A binder for this thioesterase domain-containing protein from Eurotiales has to cover a chemically mixed surface, where acidic and polar side chains lie beside hydrocarbon and much of the site is loop. Greasy groups must be buried without stranding charges away from water. All structures and binding effects described here come from computation, and none has been measured.

Target sequence: MAGDNDTPTARKVHDDFEENMREVVKHFVDTEGEHERWDIDQVESKLRLESASRGPPARATFRLYITPKMANFHNSIHGGCTATVIDILSSMLVIGASQPGMFQVGGVSRNLNVTYLRPMRVGSEVRVICELVQMGKRLALVKTEIRSVDNDELCALGDHQKANTDSKPFGKI

Starting binder, an 80-residue minibinder: EEMDAEEYFRRLRRLFDAPLNNDDEEAAEEFLEFAEELEEYFEDRASSGDDESYTAYFKLHFARFFILIARLQLRRLRRQ

Predicted starting complex, target first:
């Protein structure tokens, strides 16, 4: 008896949302260094999408390694870098889930709250789990958990509120 | 065939109005092509090493972000 039926095939065609999220992640990885900007070491950390679902609520899970560039003096991720990881990755979910008039250009941060629970040491891999709790015409709220891949321990929590700027996406360019 | 800065800004401003607000696949394709032209133009200027390299990198960043937005929009429109 062949076991062909035990394969989970719910995603045999590529989920359109997962392709959105892969393209968003690729954009940020490919443009690292070109910004000369505050970022999260996207190339060296091997930032990548693990999974995504449109929902509702939309969700995306990312994988990355903690690199020496991200570290504080104690060889664990700097608290500021943890906040930057949450900020950037939750914004990727907003962009991937956006529609014309609703965060198509990603919006701007209004509030970012981070709770630090456990150190994340250099060389460890973490899973960043983002959930789009709410997105309307004016505000979006993303909840984030960061967990150690090794033992699934909760290392950080994030709440990120963004304001839509589609009516004035870039001002004067 | 090189555009001057004013022409690039005029074209960039038009990008904000048409494809971001329309469910028109042809308009989104034209927007993507224009964003790719802007990318190429600013990539060349950023590589020149003159006093305006930083400004060119800034505009290159926007061009690449516009390319992403256009691709996501096209995927949405082509799915339907």
């Amino acid at each position: 008896m062949a076991g062909d039926n035990d394969t989970p095939t719910a995603r045999k065609v590529h989920d359109d949302f997962e392709e959105n999220m892969r393209e968003v992640v690729k954009h940020f990885v490919d443009t690292e260094g070109e910004h000369e900007r505050w970022d999260i070491d996207q190339v060296e950390s091997k930032l990548r999408l693990e999974s995504a679902s449109r929902g509702p609520p939309a969700r995306a899970t990312f994988r990355l390694y903690i690199t020496p560039k991200m570290a504080n003096f104690h060889n664990s991720i700097h608290g500021g870098c943890t906040a930057t990881v949450i900020d950037i990755l939750s914004s990727m979910l907003v962009i991937g889930a956006s529609q014309p008039g609703m965060f198509q250009v990603g919006g701007v941060s209004r509030n970012l709250n981070v709770t630090y629970l456990r150190p994340m040491r250099v060389g460890s891999e973490v899973r960043v789990i983002c959930e789009l709790v709410q997105m309307g015409k004016r505000l979006a709220l993303v909840k984030t958990e960061i967990r150690s891949v090794d033992n699934d321990e909760l290392c950080a929590l994030g709440d990120h509120q963004k304001a839509n700027t589609d009516s004035k996406p870039f001002g004067k360019i | 065939e090189e555009m001057d800065a004013e022409e690039y800004f005029r074209r960039l401003r038009r990008l904000f109005d048409a494809p971001l607000n329309n469910d028109d696949e042809e308009a989104a394709e034209e927007f993507l092509e224009f964003a790719e032209e802007l990318e190429e133009y600013f990539e060349d200027r950023a590589s020149s090493g003159d006093d305006e390299s930083y400004t060119a990198y800034f505009k290159l960043h926007f061009a690449r972000f516009f390319i992403l937005i256009a691709r996501l929009q096209l995927r949405r429109l082509r799915r339907q």

The binder meets the target through its first and third helices. Every substitution below is in the binder.

The variant with p.Glu6Arg, p.Leu20Asn, p.Arg64Lys and p.Ile69Val probably binds better than the start, by prediction. Lys64, on helix 3, preserves arginine's salt bridge to target Glu34 and its contact with Thr31. Position 6 stays clear of the interface, while Asn20 and Val69 give up most of their predecessors' contact with target Gln104 and Val105. Elsewhere, binder Arg13 and Gln73 gain hydrogen bonds to the target's Ser167 backbone and Gln104, which may compensate. No single substitution can take the credit, and all four enter the working design.

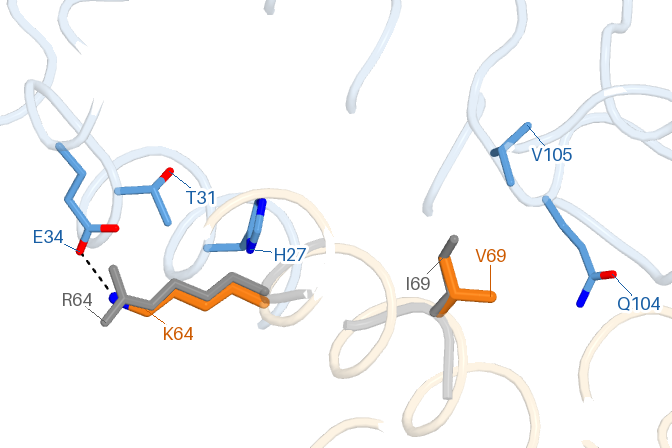
Substitutions p.Arg64Lys and p.Ile69Val near target Thr31, Glu34, Gln104 and Val105, with old side chains gray, new ones orange and target residues blue. These views use one predicted model apiece and draw its polar contacts as dashes; the text goes by what most predictions agree on, which may be fewer bonds.

Carrying p.Phe9Trp, p.His61Gln, p.Phe65Asn and p.Arg76Met, the modelled complex appears far less stable than the working design. No reliable pose emerges, so only the old contacts can be read. Among them, binder Phe65 lies against target His27, Ile95 and Val105, a largely nonpolar patch that a small amide would plausibly cover poorly.

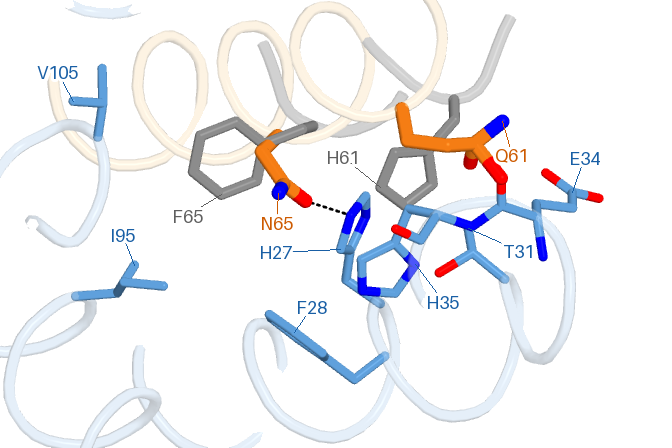
Substitutions p.His61Gln and p.Phe65Asn with target His27, His35, Ile95 and Val105.

As a result of p.Phe65Lys alone, predicted affinity decreases. Lysine touches target Val105 and hydrogen-bonds to its backbone but abandons His27 and Ile95. A thin, charged chain seems a poor exchange for a broad ring here.

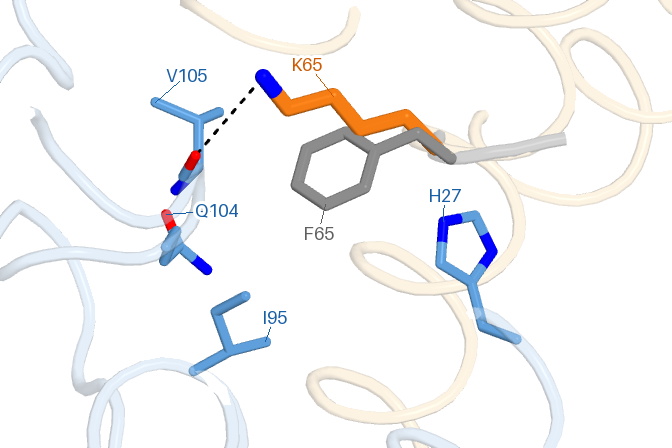
Substitution p.Phe65Lys with target His27, Ile95 and Val105.

The p.Asp17His and p.His61Glu variant is predicted to bind better. Glu61 keeps histidine's contacts with target His35 and Arg37 and adds a salt bridge to the arginine. His17, on helix 1, just brushes the target's Asp166, Ser167 and Pro169, and binder Asn20 now hydrogen-bonds to target Gln104. The charge pair is an attractive explanation, though it is not isolated. Both substitutions join the working design.

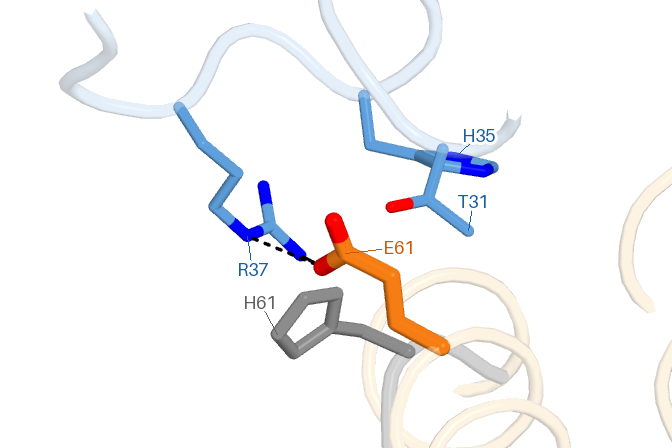
Substitution p.His61Glu with target His35 and Arg37.

With p.Arg75Ser and p.Arg76Ile, the computed complex appears much less stable, and its pose is uncertain. In the working design, Arg75 pairs with target Glu19 and Glu23 and hydrogen-bonds to target Asn20, while Arg76 rests on target Pro100. Shortening both side chains may loosen this end of helix 3.

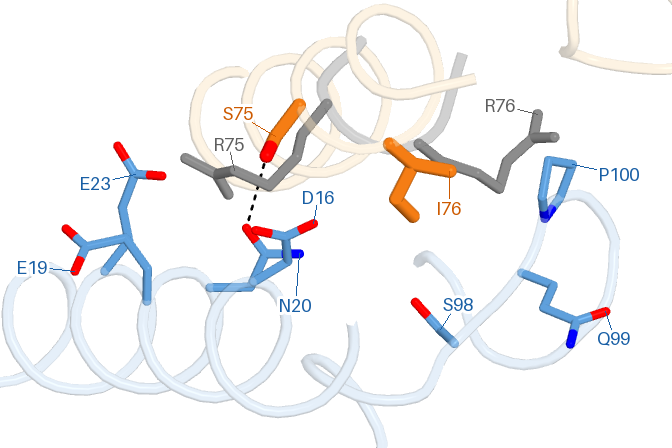
Substitutions p.Arg75Ser and p.Arg76Ile with target Glu19, Asn20, Glu23 and Pro100.

Following p.Phe62Ile, predicted affinity increases. Phenylalanine touches target Phe170 and Ile173, whereas isoleucine touches only Phe170, so the contacts do not explain the gain. The smaller side chain may simply fit better beside the target's ring. Ile62 is carried forward.

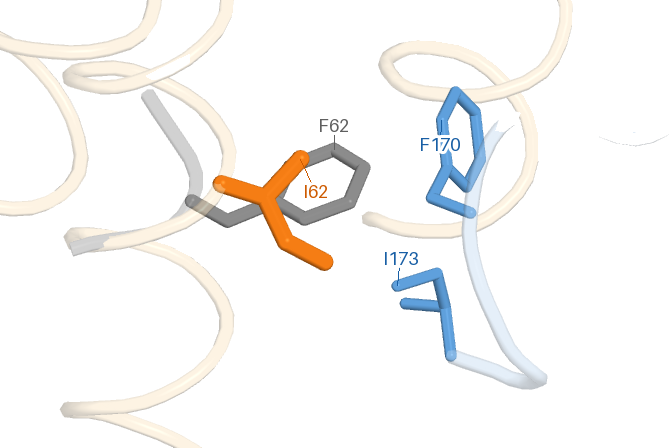
Substitution p.Phe62Ile with target Phe170 and Ile173.

The p.Phe66Met variant is expected to bind about equally well. Methionine holds target Phe170 but lets go of Val105 and Pro169, as binder Val69 settles against target Gln104. A flexible nonpolar chain seems adequate, but without a gain the working design keeps Phe66.

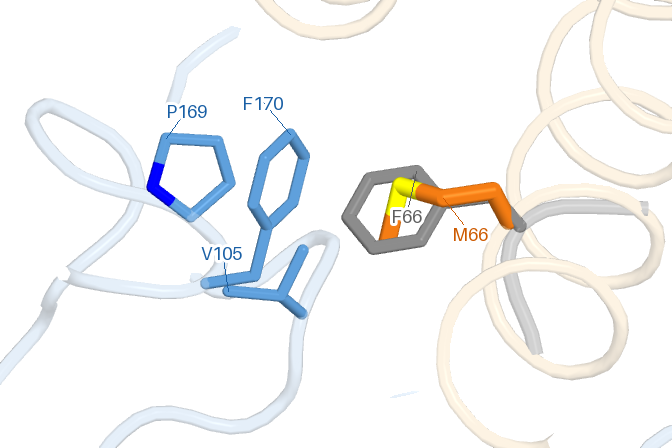
Substitution p.Phe66Met with target Val105, Pro169 and Phe170.

Carrying p.Asp4Gln and p.Asn22Glu, the modelled complex appears as stable as the working design. Position 4, in a loop, has no lasting target contact either way. Glu22 reaches target Pro100, but binder Asn20 loses both Pro100 and Gln104. The exchange looks even, and neither substitution is kept.

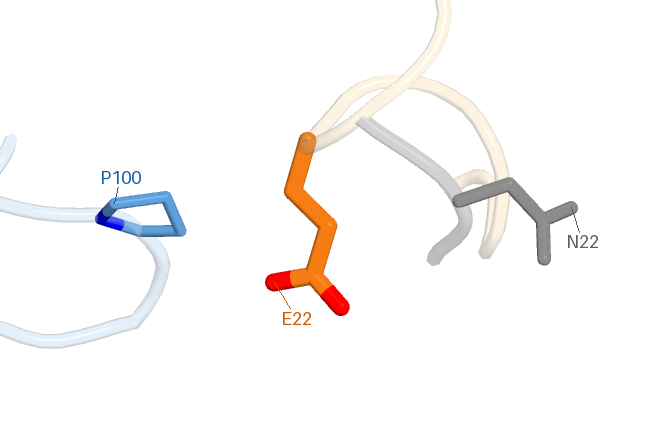
Substitution p.Asn22Glu near target Pro100, with the old binder overlaid on the new pose.

As a result of p.Phe9Thr, p.Lys59Leu, p.Glu61Lys and p.Arg76Leu, predicted affinity falls sharply. Lys61 puts a positive charge beside target Arg37, replacing attraction with likely repulsion. Thr9 retains only a trace of phenylalanine's contact with target Phe170 and Ile173, and the leucines at 59 and 76 lose target Ile173 and Pro100, respectively. Any of these could contribute.

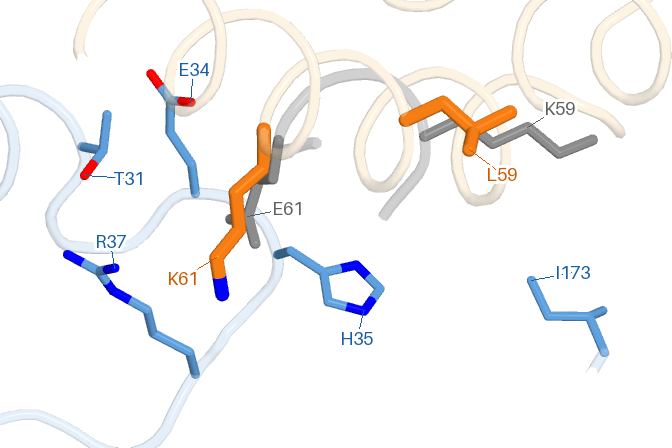
Substitutions p.Glu61Lys and p.Lys59Leu with target His35, Arg37 and Ile173.

The p.Arg13Ile and p.Asn20Ala variant probably binds about equally, in the model. Ile13 keeps target Pro169 but not Phe170, and Ala20 gives up Pro100 and the hydrogen bond to Gln104. New contacts, including binder His17 to the backbone of target Asp166, may offset this. The working design is unchanged.

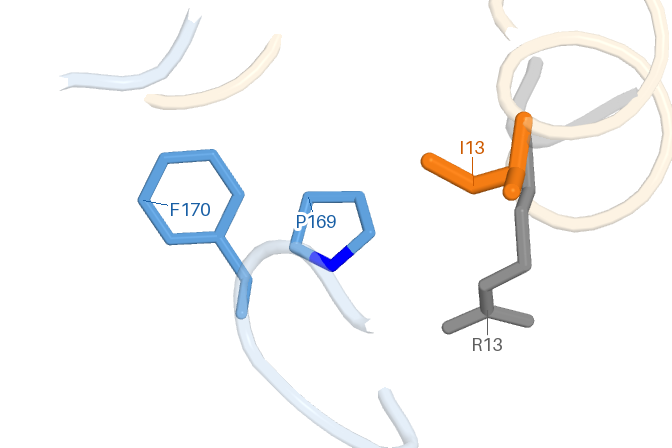
Substitution p.Arg13Ile with target Pro169 and Phe170.

Bearing p.Arg13Tyr, p.Asp23Ser, p.Phe65Gln and p.Phe66Leu, the predicted complex appears far less stable. The binder shifts, and Tyr13 and Ser23 have no lasting target contact. Gln65 hydrogen-bonds to the backbone of target Gln104 and Val105 but loses His27, while Leu66 retains only Val105. As with Lys65, backbone hydrogen bonds do not seem to make up for the ring.

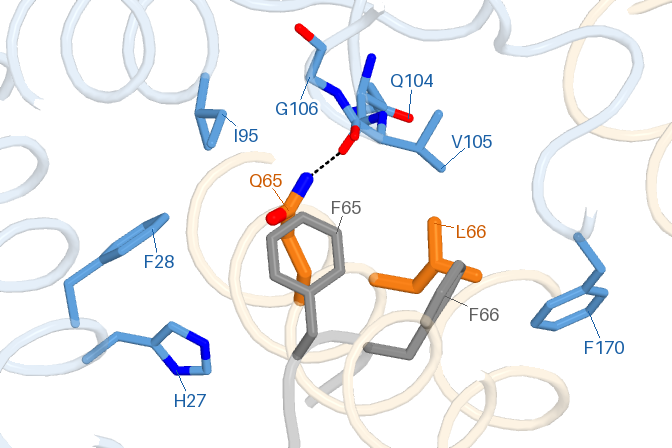
Substitutions p.Phe65Gln and p.Phe66Leu with target His27, Gln104, Val105 and Phe170.

After p.Phe66Met and p.Arg75Met, predicted affinity holds. Met66 touches target Val105 and Phe170. Met75 lies along target Glu19 and Glu23, without arginine's salt bridges or its hydrogen bond to target Asn20. Exposed charge pairs compete with water, so length may matter more than charge at 75. That would fit the Ser75 design, although Arg76 also changes there. Neither methionine is adopted.

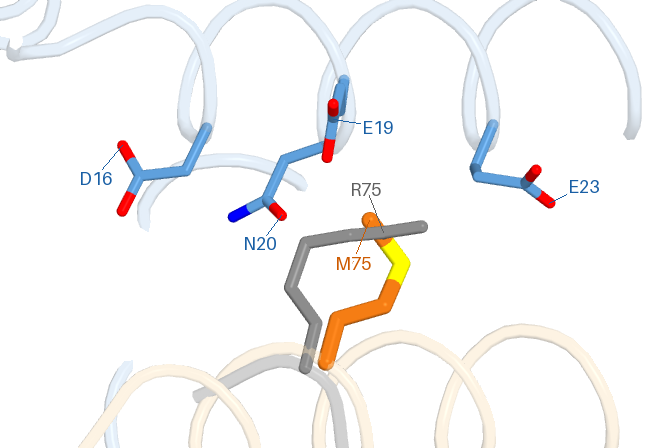
Substitution p.Arg75Met with target Asp16, Glu19, Asn20 and Glu23.

The variant with p.Phe65Met, p.Phe66Ala, p.Leu68Phe and p.Arg76Gln is predicted to bind far worse. In a displaced pose, Met65 trades target His27 for Phe28, Ala66 loses Pro169 and Phe170, and Phe68 loses Glu23. Gln76 leaves target Pro100 to hydrogen-bond with target Asn20. Redistributing so much bulk probably spoils the seating of helix 3.

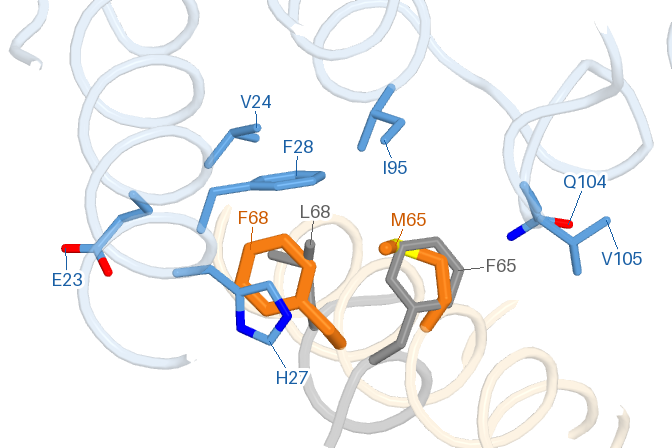
Substitutions p.Phe65Met and p.Leu68Phe with target Glu23, Val24, His27, Phe28 and Ile95.

Carrying p.Phe9Asn and p.Tyr54His, the modelled complex appears less stable. Asn9 no longer reaches target Phe170 or Ile173, and His54 loses tyrosine's contact with target His35. Binder Arg13 also comes away from target Pro169 and Phe170. Less nonpolar coverage is a likely cause, though the two substitutions cannot be separated.

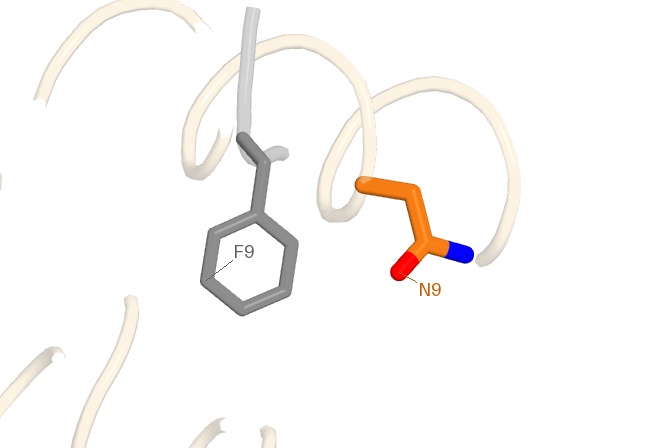
Substitution p.Phe9Asn, with the old binder overlaid on the new pose and no target residue near enough to draw.

As a result of p.Leu12Phe, p.Phe65Gln, p.Leu68Ile and p.Gln73Asn, predicted affinity drops steeply. The pose is too uncertain to interpret. In the working design, Leu12 touches target Phe170, Leu68 touches Glu23, Val24 and His27, and Gln73 skims Gln104. A polar residue at 65 is again a suspect.

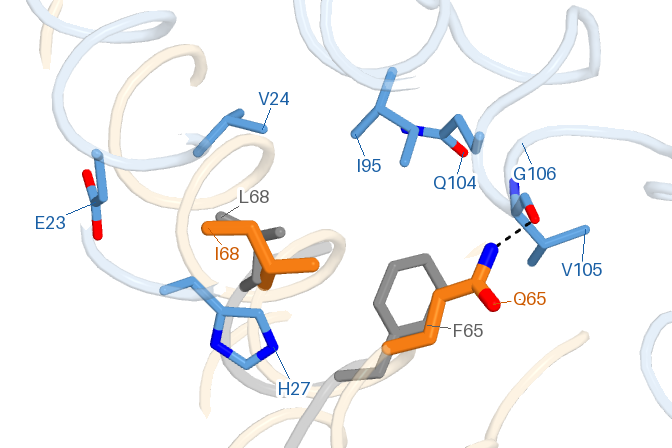
Substitutions p.Leu68Ile and p.Phe65Gln with target Val24, His27, Ile95 and Val105.

The p.Phe66Leu variant probably binds worse, by prediction. Leucine keeps only target Phe170, as methionine alone does without penalty, so that loss cannot be the whole reason. Here binder Phe9, Arg13 and Tyr57 also lose target Phe170, Pro169 and His35, respectively. The branched chain may adapt less readily and disturb the wider fit.

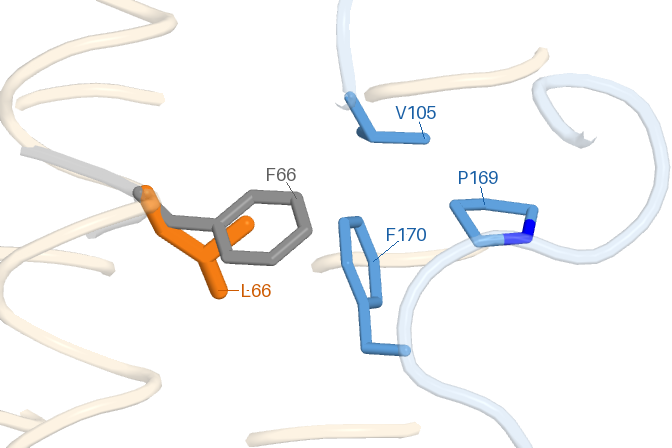
Substitution p.Phe66Leu with target Val105, Pro169 and Phe170.

The best design overall combines p.Glu6Arg, p.Asp17His, p.Leu20Asn, p.His61Glu, p.Phe62Ile, p.Arg64Lys and p.Ile69Val. It is predicted to bind far better than the start, with a confidently modelled interface.

Final binder: EEMDAREYFRRLRRLFHAPNNNDDEEAAEEFLEFAEELEEYFEDRASSGDDESYTAYFKLEIAKFFILVARLQLRRLRRQ

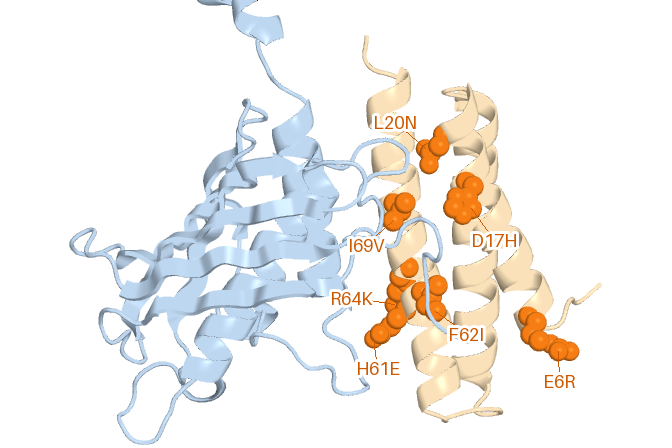
The whole final complex, with the target pale blue, the binder pale orange and side chains that differ from the start as orange spheres.

The predictions favor a nonpolar center with suitable charges around it. Binder Phe65 covers target His27, Ile95 and Val105, supported by Leu68 and Leu72 along the same helix. Around target Pro169 and Phe170, they favor isoleucine over phenylalanine at binder position 62 and phenylalanine or methionine at 66, with Phe9, Leu12 and Phe16 contributing from helix 1.

At the edges, the favored design has glutamate at 61 facing target Arg37 and a long side chain at 75, not necessarily charged, beside target Glu19 and Glu23. Arg76 is prudent to keep against target Pro100, since every design replacing it fares far worse, though always with other changes. The predictions argue against lysine at 65 and leucine at 66 and, less directly, against other polar residues at 65, small polar residues at 9 and a positive charge at 61.